# Mutating a nanobody against a ferredoxin oxidoreductase subunit

The target is the delta subunit of a putative keto/oxoacid ferredoxin oxidoreductase from Carboxydothermus.

Target sequence: MPKIIYVQNLCKACGLCVEFCPVKAITFTDNLNEKGYRVLSFDQEVCTACGTCYRMCPDLAITVQREGR

Starting nanobody, numbered sequentially along the chain: DVQLVESGGGLVNPGGSLRLSCAASGRPISTDDMGWFRQAPGKEREFVVAIDWDGNTYDAVSLEGRFTISRDNAKNTVYLQINSLRPEDTAVYYCASFTIDDDDDFVIILDIKYWGQGTLVTVSS

Predicted complex (target, then binder):
């Protein structure tokens, strides 16, 4: 199963992935990245790896890992 | 502390291949997680590939396996092999050192400790 790759320090906390995730697997945390933006949390048990968060992210902070390493 | 210097960029024809090098100095990087990012003109910097200290690799599905990372700890160097080059691969390519948290269904790149200066790859049309 492919994994979601999240580059914490590229994220600017726009919230599009949170809003548009069809299974609501993404939430904001109270932690900040090195630029002072709130970082995200991803719920592994809910996520279907659909790729919506990747398509919506304007900062290119989220991608999907190609299965097979 | 650590300095990263990329090389190997240049002008290439579509369909061609290119190998980039990232030479590290200051200390051994054998215990570091390493990777490549790129920034096309007018776009944000984006993740390309990574390799952890144990040799596991992580690559973006959007790049269709055209980008292969490797490391040579004896030479303190990381490589990026780019195949089937396309005009949209035109970008400045950056080597970086960071921390990977690979747990459950997620891979989180936490800290970016060091960036290289970048090397320009231009793919002609």
């Amino acid at each position: 199963m492919p994994k979601i790759i999240y580059v914490q320090n590229l994220c600017k906390a726009c919230g599009l992935c949170v809003e548009f995730c069809p299974v609501k697997a993404i939430t904001f945390t109270d932690n900040l990245n090195e630029k002072g933006y709130r970082v995200l949390s991803f719920d592994q048990e809910v996520c279907t790896a659909c790729g919506t968060c990747y398509r919506m992210c304007p900062d290119l902070a989220i991608t999907v890992q190609r299965e097979g390493r | 502390d650590v300095q990263l210097v990329e090389s190997g960029g240049g002008l290439v024809n579509p369909g061609g291949s290119l190998r980039l090098s990232c030479a590290a100095s200051g200390r051994p990087i054998s215990t570091d997680d390493m990777g490549w990012f790129r920034q096309a003109p007018g776009k944000e910097r984006e993740f390309v590939v990574a390799i952890d200290w144990d040799g596991n690799t992580y690559d973006a599905v959007s790049l269709e396996g055209r980008f292969t990372i490797s490391r040579d700890n004896a030479k303190n160097t990381v490589y990026l092999q780019i195949n089937s080059l396309r005009p949209e691969d035109t970008a400045v390519y950056y080597c970086a050192s960071f921390t990977i948290d690979d747990d459950d269904d997620f891979v989180i790149i936490l800290d970016i400790k060091y960036w290289g200066q970048g090397t320009l790859v231009t793919v002609s049309s």

All structures and outcomes here are computed rather than measured, and each change in binding reflects how a structure prediction model rates the variant's interface.

## Round 1: D59N/D104F

What is the net effect of making D59N/D104F in the binder? A predicted loss in binding, so the starting design remains our reference, the best design so far.

In CDR2, binder D59 forms a salt bridge and a backbone hydrogen bond with target R66. In CDR3, D104 rests against target Q44. The variant cannot be placed reliably on the target. Losing the charge that pairs with R66 is a plausible cause, but either mutation could be responsible.

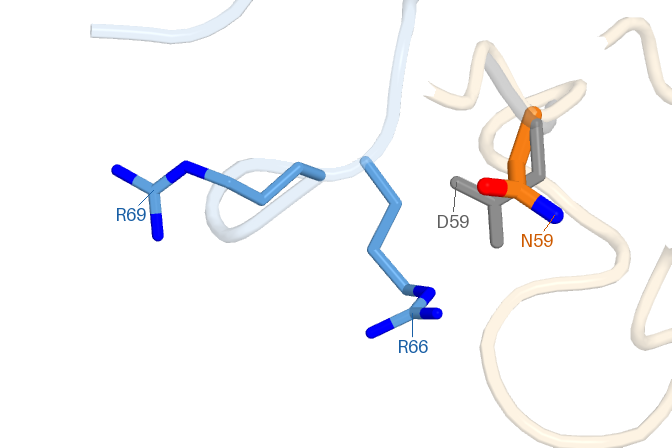
D59N overlaid on the reference pose, with the old side chain gray, the new one orange and target R66 and R69 blue. Dashes in these pictures mark polar contacts in a single prediction; a bond that most other predictions lack is treated as absent in the text.

## Round 2: D102A

Is the D102A variant predicted to bind more strongly? No, it appears comparable, and the reference stays.

Alanine removes a salt bridge between this CDR3 position and target K3 and makes no lasting contact of its own. The bridge seems to be worth little, as is common when water competes for both charges.

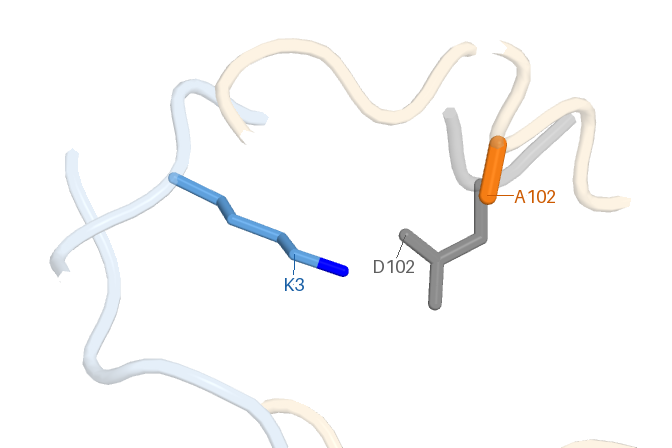
D102A beside target K3.

## Round 3: F106K

If you tried F106K, what would you anticipate? The prediction is a large improvement, and this variant becomes the reference.

In CDR3, F106 lies against target I4, F42, D43 and Q44. Lysine instead hydrogen-bonds to the backbone of target C47, while its own backbone bonds to target I4 and Q44.

Its neighbours move too. Binder V107 turns toward target F42 and Q44, I108 now pairs with the backbone of target I4 and Y6, and L110 with that of target Y6 and Q8. CDR3 appears to slide by one residue along the target strand, so the gain may come from reseating the whole segment.

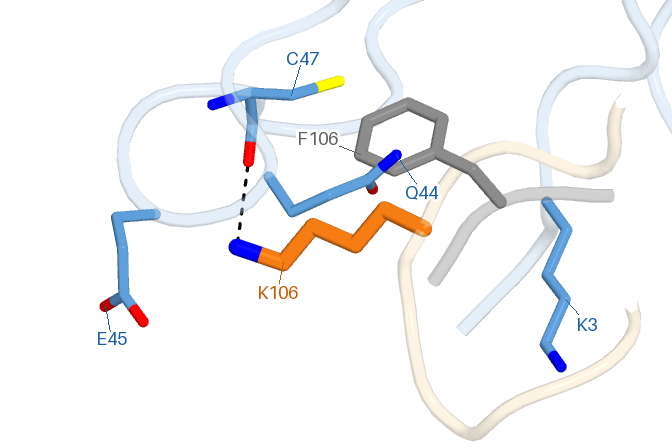
F106K near target K3, Q44, E45 and C47, with the old binder overlaid on the new pose.

## Round 4: L110I

What is the predicted effect of L110I? Negative, and strongly so. The reference is unchanged.

Binder L110 touches target I5 and V7 from within the paired CDR3 strand. Isoleucine is just as hydrophobic but branches closer to the backbone. The variant has no dependable pose, so contacts cannot explain why such a modest swap costs so much here.

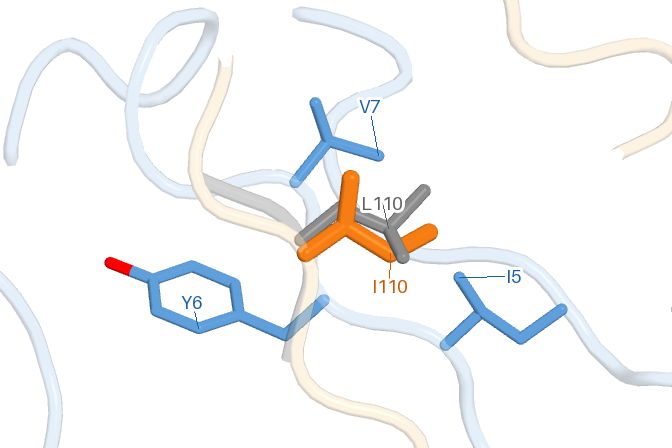
L110I overlaid on the reference pose, beside target I5, Y6 and V7.

## Round 5: I108L/L110R

Does I108L/L110R help or hurt? It hurts predicted binding badly and is dropped.

Both CDR3 positions lose their backbone hydrogen bonds to the target strand. L108 merely touches target Y6, and R110 target Q8. A charged arginine probably suits the hydrophobic patch at target I5 and V7 poorly, although its effect cannot be separated from that of I108L.

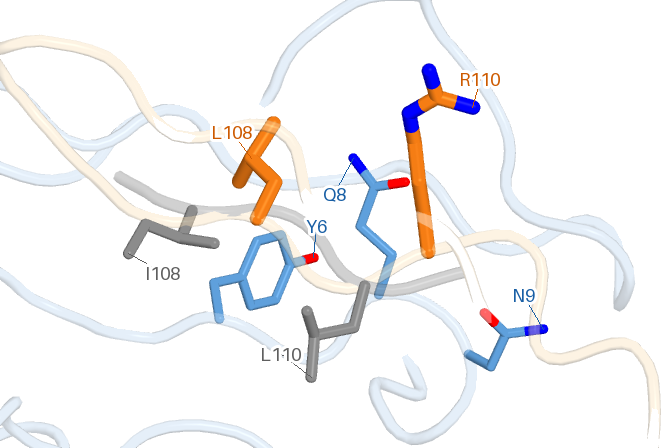
I108L/L110R near target Y6, Q8 and N9, with the old binder overlaid on the new pose.

## Round 6: L110M/I112V

With L110M/I112V, would the binder hold on more firmly? No, it is predicted to hold far less firmly, so we keep the reference.

Binder L110 and I112 both contact target V7, and I112 also touches target N9 and bonds to it through the backbone. The replacements are still hydrophobic, yet no convincing complex emerges. Side-chain shape may therefore matter at one or both positions.

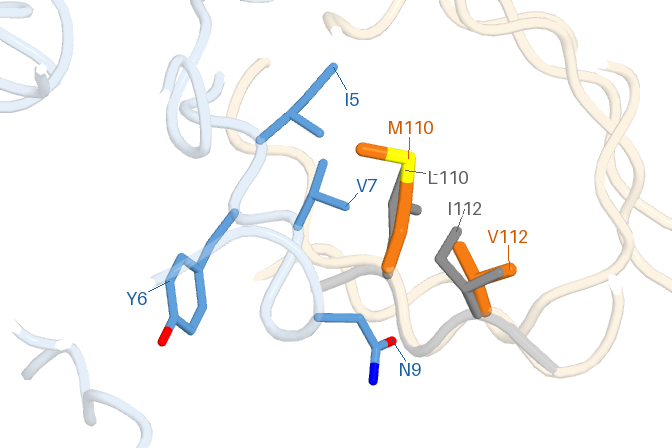
L110M/I112V overlaid on the reference pose, with target I5, Y6, V7 and N9.

## Round 7: D111T

What is the net result of D111T? A large predicted loss, and the mutation is not kept.

Binder D111 sits between those two hydrophobic residues and leans on target Q8. With threonine, the binder's placement becomes uncertain. That modest contact does not account for so large an effect.

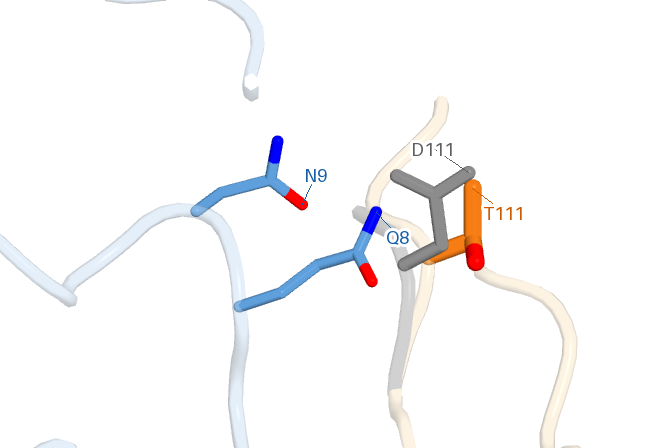
D111T overlaid on the reference pose, near target Q8 and N9.

## Round 8: I112E

Should we expect I112E to bind more strongly? No, it is predicted to bind far more weakly, and the reference stands.

Binder I112 covers target V7 and N9, whereas the variant finds no reliable seat. A likely reason is that glutamate would have to shed water to lie against valine, which offers its charge nothing in return.

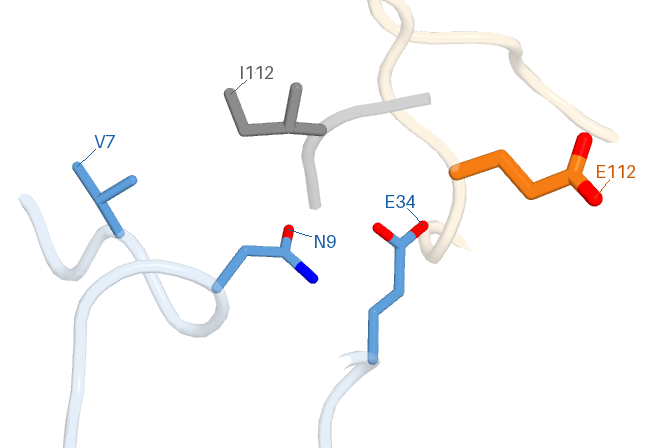
I112E overlaid on the reference pose, with target V7, N9 and E34.

## Round 9: T57W/L110I

What would you anticipate from T57W/L110I? Predicted binding improves, and both mutations join F106K in the reference.

In CDR2, T57 only grazes target Q65 and R69, while tryptophan lies against R69. A broad aromatic ring is a good partner for arginine's flat, charged end. Binder I110 keeps leucine's contacts with target I5 and V7 and its backbone bonds to Y6 and Q8. Binder K106 also gains a hydrogen bond to the backbone of target Q44.

Recall that L110I alone fares badly. This variant differs from that one only by T57W, so tryptophan makes the difference in that comparison, perhaps by anchoring the binder away from CDR3.

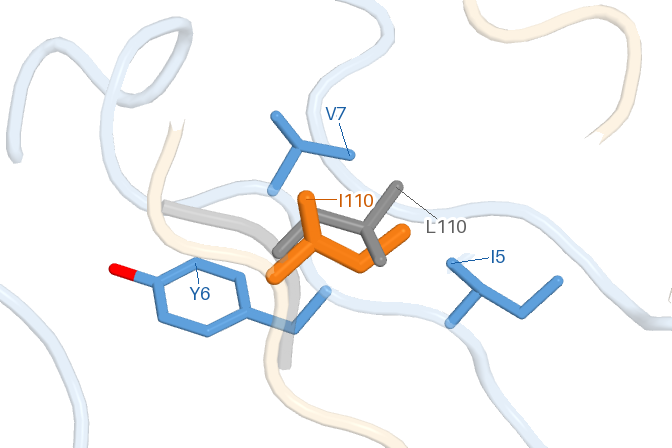
L110I beside target I5, Y6 and V7.

## Round 10: K106F

What does the reversal K106F do to predicted binding? Its effect is negative, by a wide margin, so lysine stays.

Phenylalanine touches target I4, F42, D43, Q44 and C47, but its ring cannot replace lysine's hydrogen bonds to the backbone of Q44 and C47. Binder D105 resumes pairing with target I4, and V107 leaves target I4 and F42. This suggests that the shift of round 3 is partly undone.

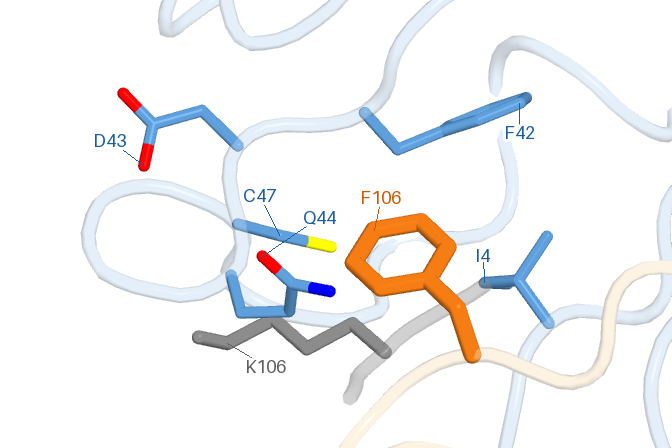
K106F near target I4, F42, D43, Q44 and C47, with the old binder overlaid on the new pose.

## Round 11: K106V/D111Y

Does K106V/D111Y hurt or help? It hurts modelled binding severely, and neither mutation is kept.

Binder V106 preserves the main-chain bonds to target I4 and Q44, but has no amino group to offer the backbone of target Q44 and C47. Binder Y111 settles against target Q8, which aspartate now only brushes. The lost lysine bonds are a reasonable suspect, though tyrosine may share the blame.

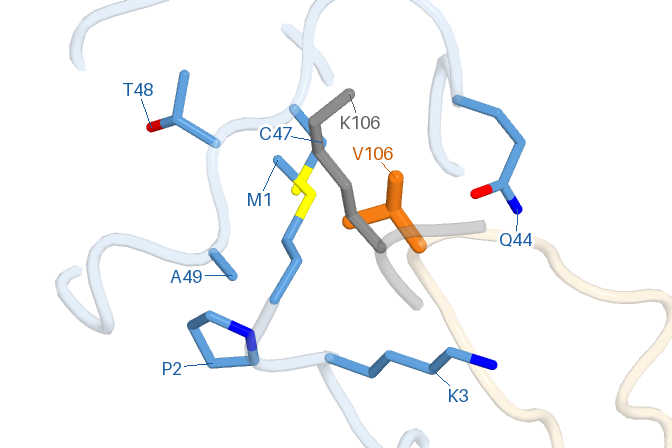
K106V among target residues including K3, Q44, C47 and T48.

## Round 12: K106N/D111T

Would K106N/D111T give a firmer hold? No, the predicted hold is weaker, and the reference remains.

Binder N106 does hydrogen-bond to the backbone of target Q44 and C47, but loses the contact with target T48 and its own main-chain bond to Q44. Binder T111 gains a hydrogen bond to target Q8. The decline is milder than in round 11, which fits a preference for a donor at 106, although position 111 differs too.

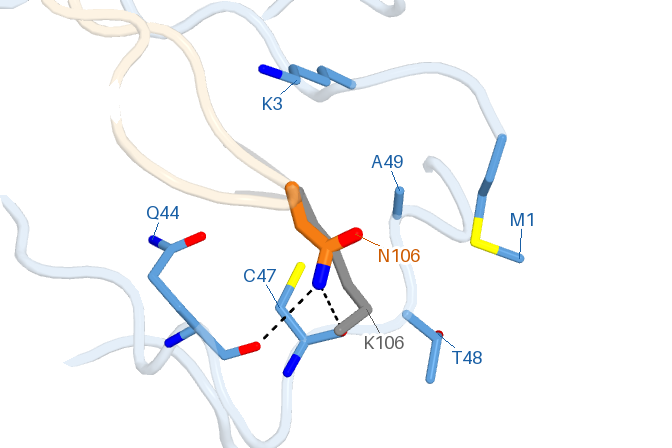
K106N among target residues including Q44, C47, T48 and A49.

## Round 13: M34I/N56S

What is the net effect of M34I/N56S? A predicted gain, and both mutations enter the reference.

Neither position 34 in CDR1 nor 56 in CDR2 touches the target consistently, before or after. Elsewhere, binder Y58 gains contact with target I5, and binder D103 forms a salt bridge with target K3. The loops may be adjusting indirectly, but the contacts do not show how, or which mutation matters.

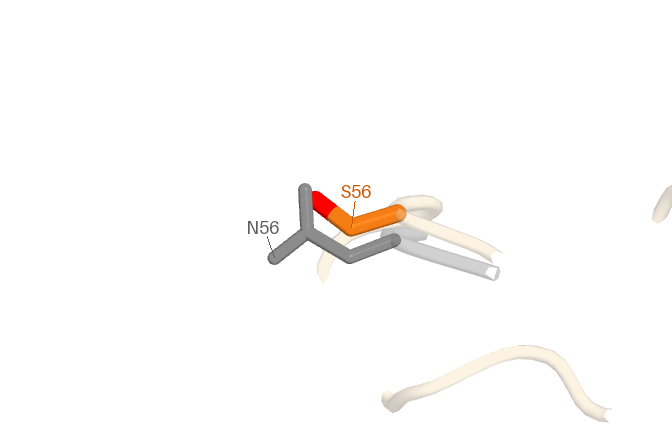
N56S, with no target residue near enough to draw.

## Round 14: D59L/I109M

Is D59L/I109M predicted to bind more strongly? No, it appears far weaker and is set aside.

Binder L59 keeps the backbone bond to target R66 but gives up the salt bridge and packing. In CDR3, M109 retains target Y6 and F42 but loses Q8. New contacts, including a salt bridge from binder D54 to target R69, do not compensate. As in round 1, the missing charge at 59 is a possible cause.

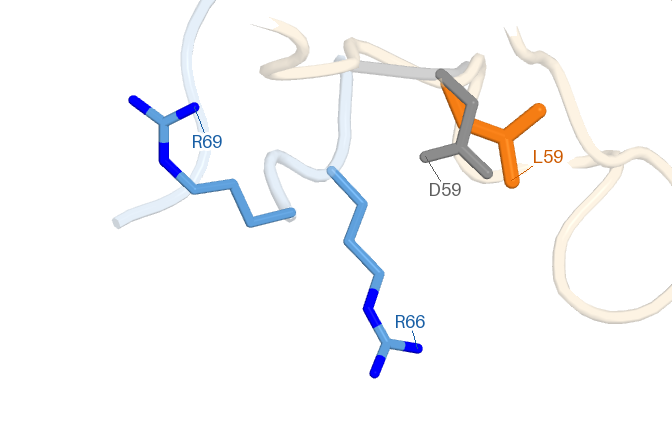
D59L beside target R66 and R69.

## Round 15: W57T/D111N

If you tried W57T/D111N, what would you expect? The computed result is a steep decline, so the reference holds.

Threonine at binder position 57 loses tryptophan's contact with target R69. Position 111 goes from skimming target Q8 and N9 to skimming G68 and R69, hinting at a wider rearrangement. This agrees with a useful role for W57, without isolating it.

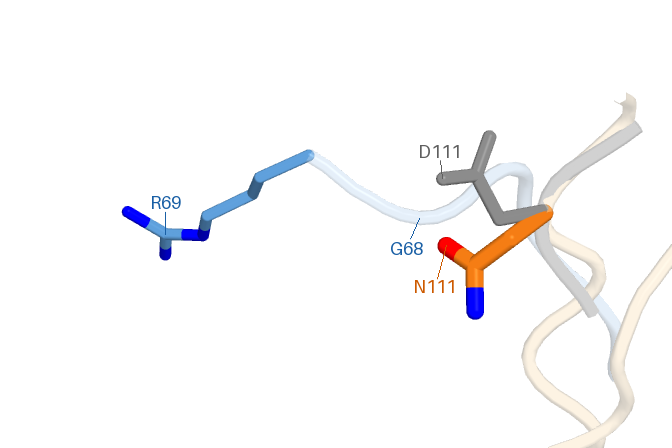
D111N near target G68 and R69, with the old binder overlaid on the new pose.

## Round 16: I110L/D111T

What is the predicted effect of I110L/D111T? Negative, and we keep neither mutation.

Binder L110 maintains the backbone bonds to target Y6 and Q8, but touches target I5 instead of V7. Binder T111 again hydrogen-bonds to target Q8, while K106 loses its packing against target Q44. An added hydrogen bond evidently does not ensure a better prediction.

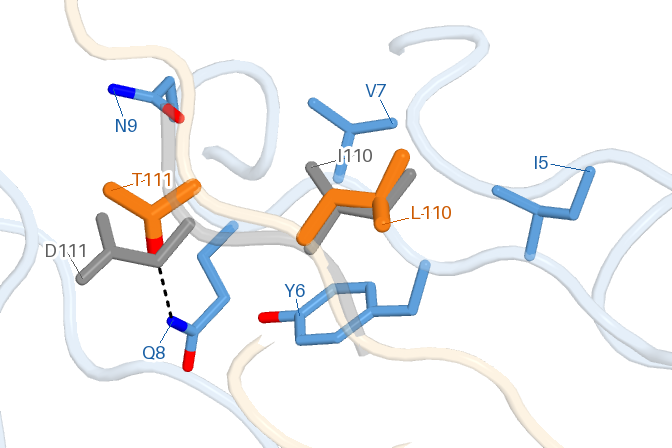
I110L/D111T along target I5, Y6, V7, Q8 and N9.

## Round 17: D59Q/I112E

Does D59Q/I112E help or hurt? It greatly hurts predicted binding, leaving the reference in place.

Glutamine removes the charge facing target R66, and glutamate puts a charge where isoleucine meets target V7. No trustworthy pose results. Since I112E alone is very damaging in round 8, we learn little about D59Q itself.

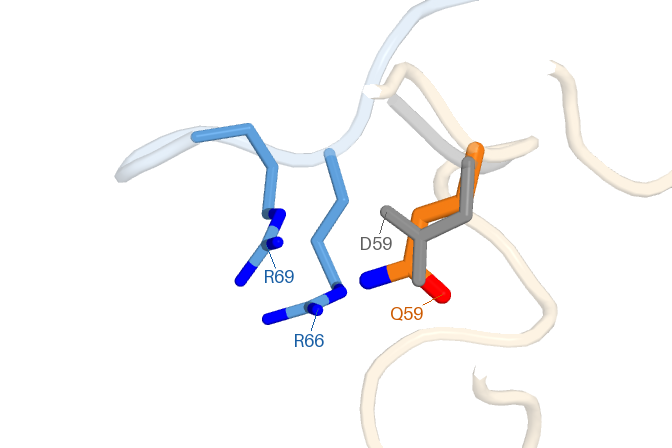
D59Q overlaid on the reference pose, with target R66 and R69.

## Round 18: D102T/I109M

Would the binder grip more firmly with D102T/I109M? No, the modelled grip is much weaker, and the pair is discarded.

Binder D102 has only a glancing contact with target Q44, and threonine has no steady partner. Binder I109 spans target Y6, Q8 and F42, whereas methionine retains only Y6. Given the neutral D102A and the loss in round 14, flexible methionine is the likelier cause, though it is not tested alone.

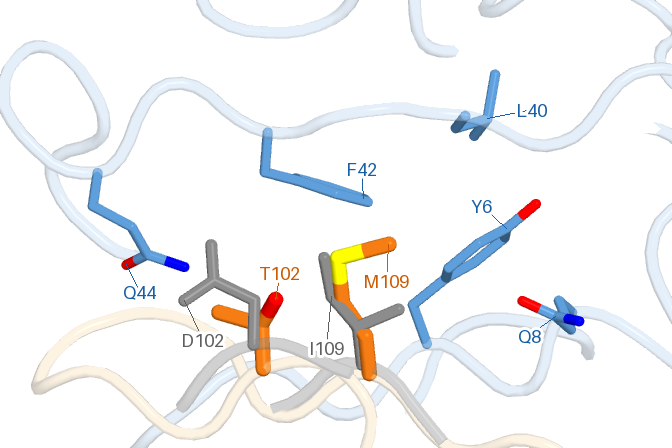
D102T/I109M with target Y6, Q8, L40, F42 and Q44.

## Round 19: I110P/I112S

What net change follows from I110P/I112S? A large predicted loss, so the reference is retained.

Binder I110 pairs with the backbone of target Y6 and Q8, and both isoleucines contact target V7. Proline lacks the amide hydrogen needed for full strand pairing, and serine offers little hydrophobic surface. Either could explain why the variant has no well-defined position on the target.

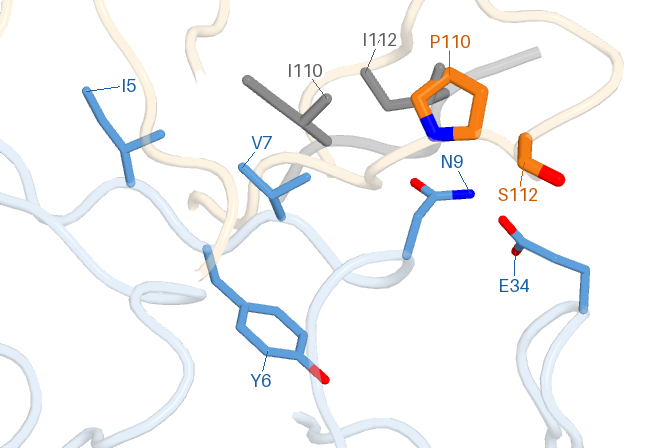
I110P/I112S overlaid on the reference pose, with target I5, Y6, V7, N9 and E34.

## What does this target want from a binder?

The best design overall comes from round 13. It carries M34I/N56S/T57W/F106K/L110I and is predicted to bind far better than the start.

Final sequence: DVQLVESGGGLVNPGGSLRLSCAASGRPISTDDIGWFRQAPGKEREFVVAIDWDGSWYDAVSLEGRFTISRDNAKNTVYLQINSLRPEDTAVYYCASFTIDDDDDKVIIIDIKYWGQGTLVTVSS

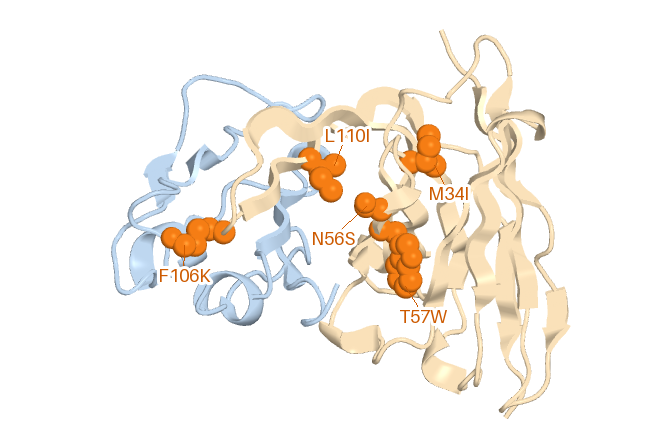
The final complex, with the target pale blue, the binder pale orange and side chains that differ from the start as orange spheres.

The predictions favor a CDR3 strand whose backbone, at positions 106, 108 and 110, pairs with target I4, Y6 and Q8. At 106 they favor lysine, which donates hydrogen bonds to the backbone of target Q44 and C47. Branched hydrophobic side chains follow: binder V107 and I109 meet target F42, I108 lies along target K3, and I110 and I112 meet target V7. Framework residues F37, F47 and W115 extend this surface over target I5, V7 and L10.

In CDR2, the predictions favor tryptophan at 57 against target R69 and aspartate at 59 against target R66, although the evidence for that aspartate comes only from paired mutations. They also favor keeping binder D111, for reasons its contacts leave unclear.

They disfavor charge at 112 and a hydrophobic residue at 106 and, less certainly, arginine or proline at 110 and methionine at 109. Even a conservative swap along this strand needs checking in context, since L110I is a large predicted loss alone and yet belongs to the best design.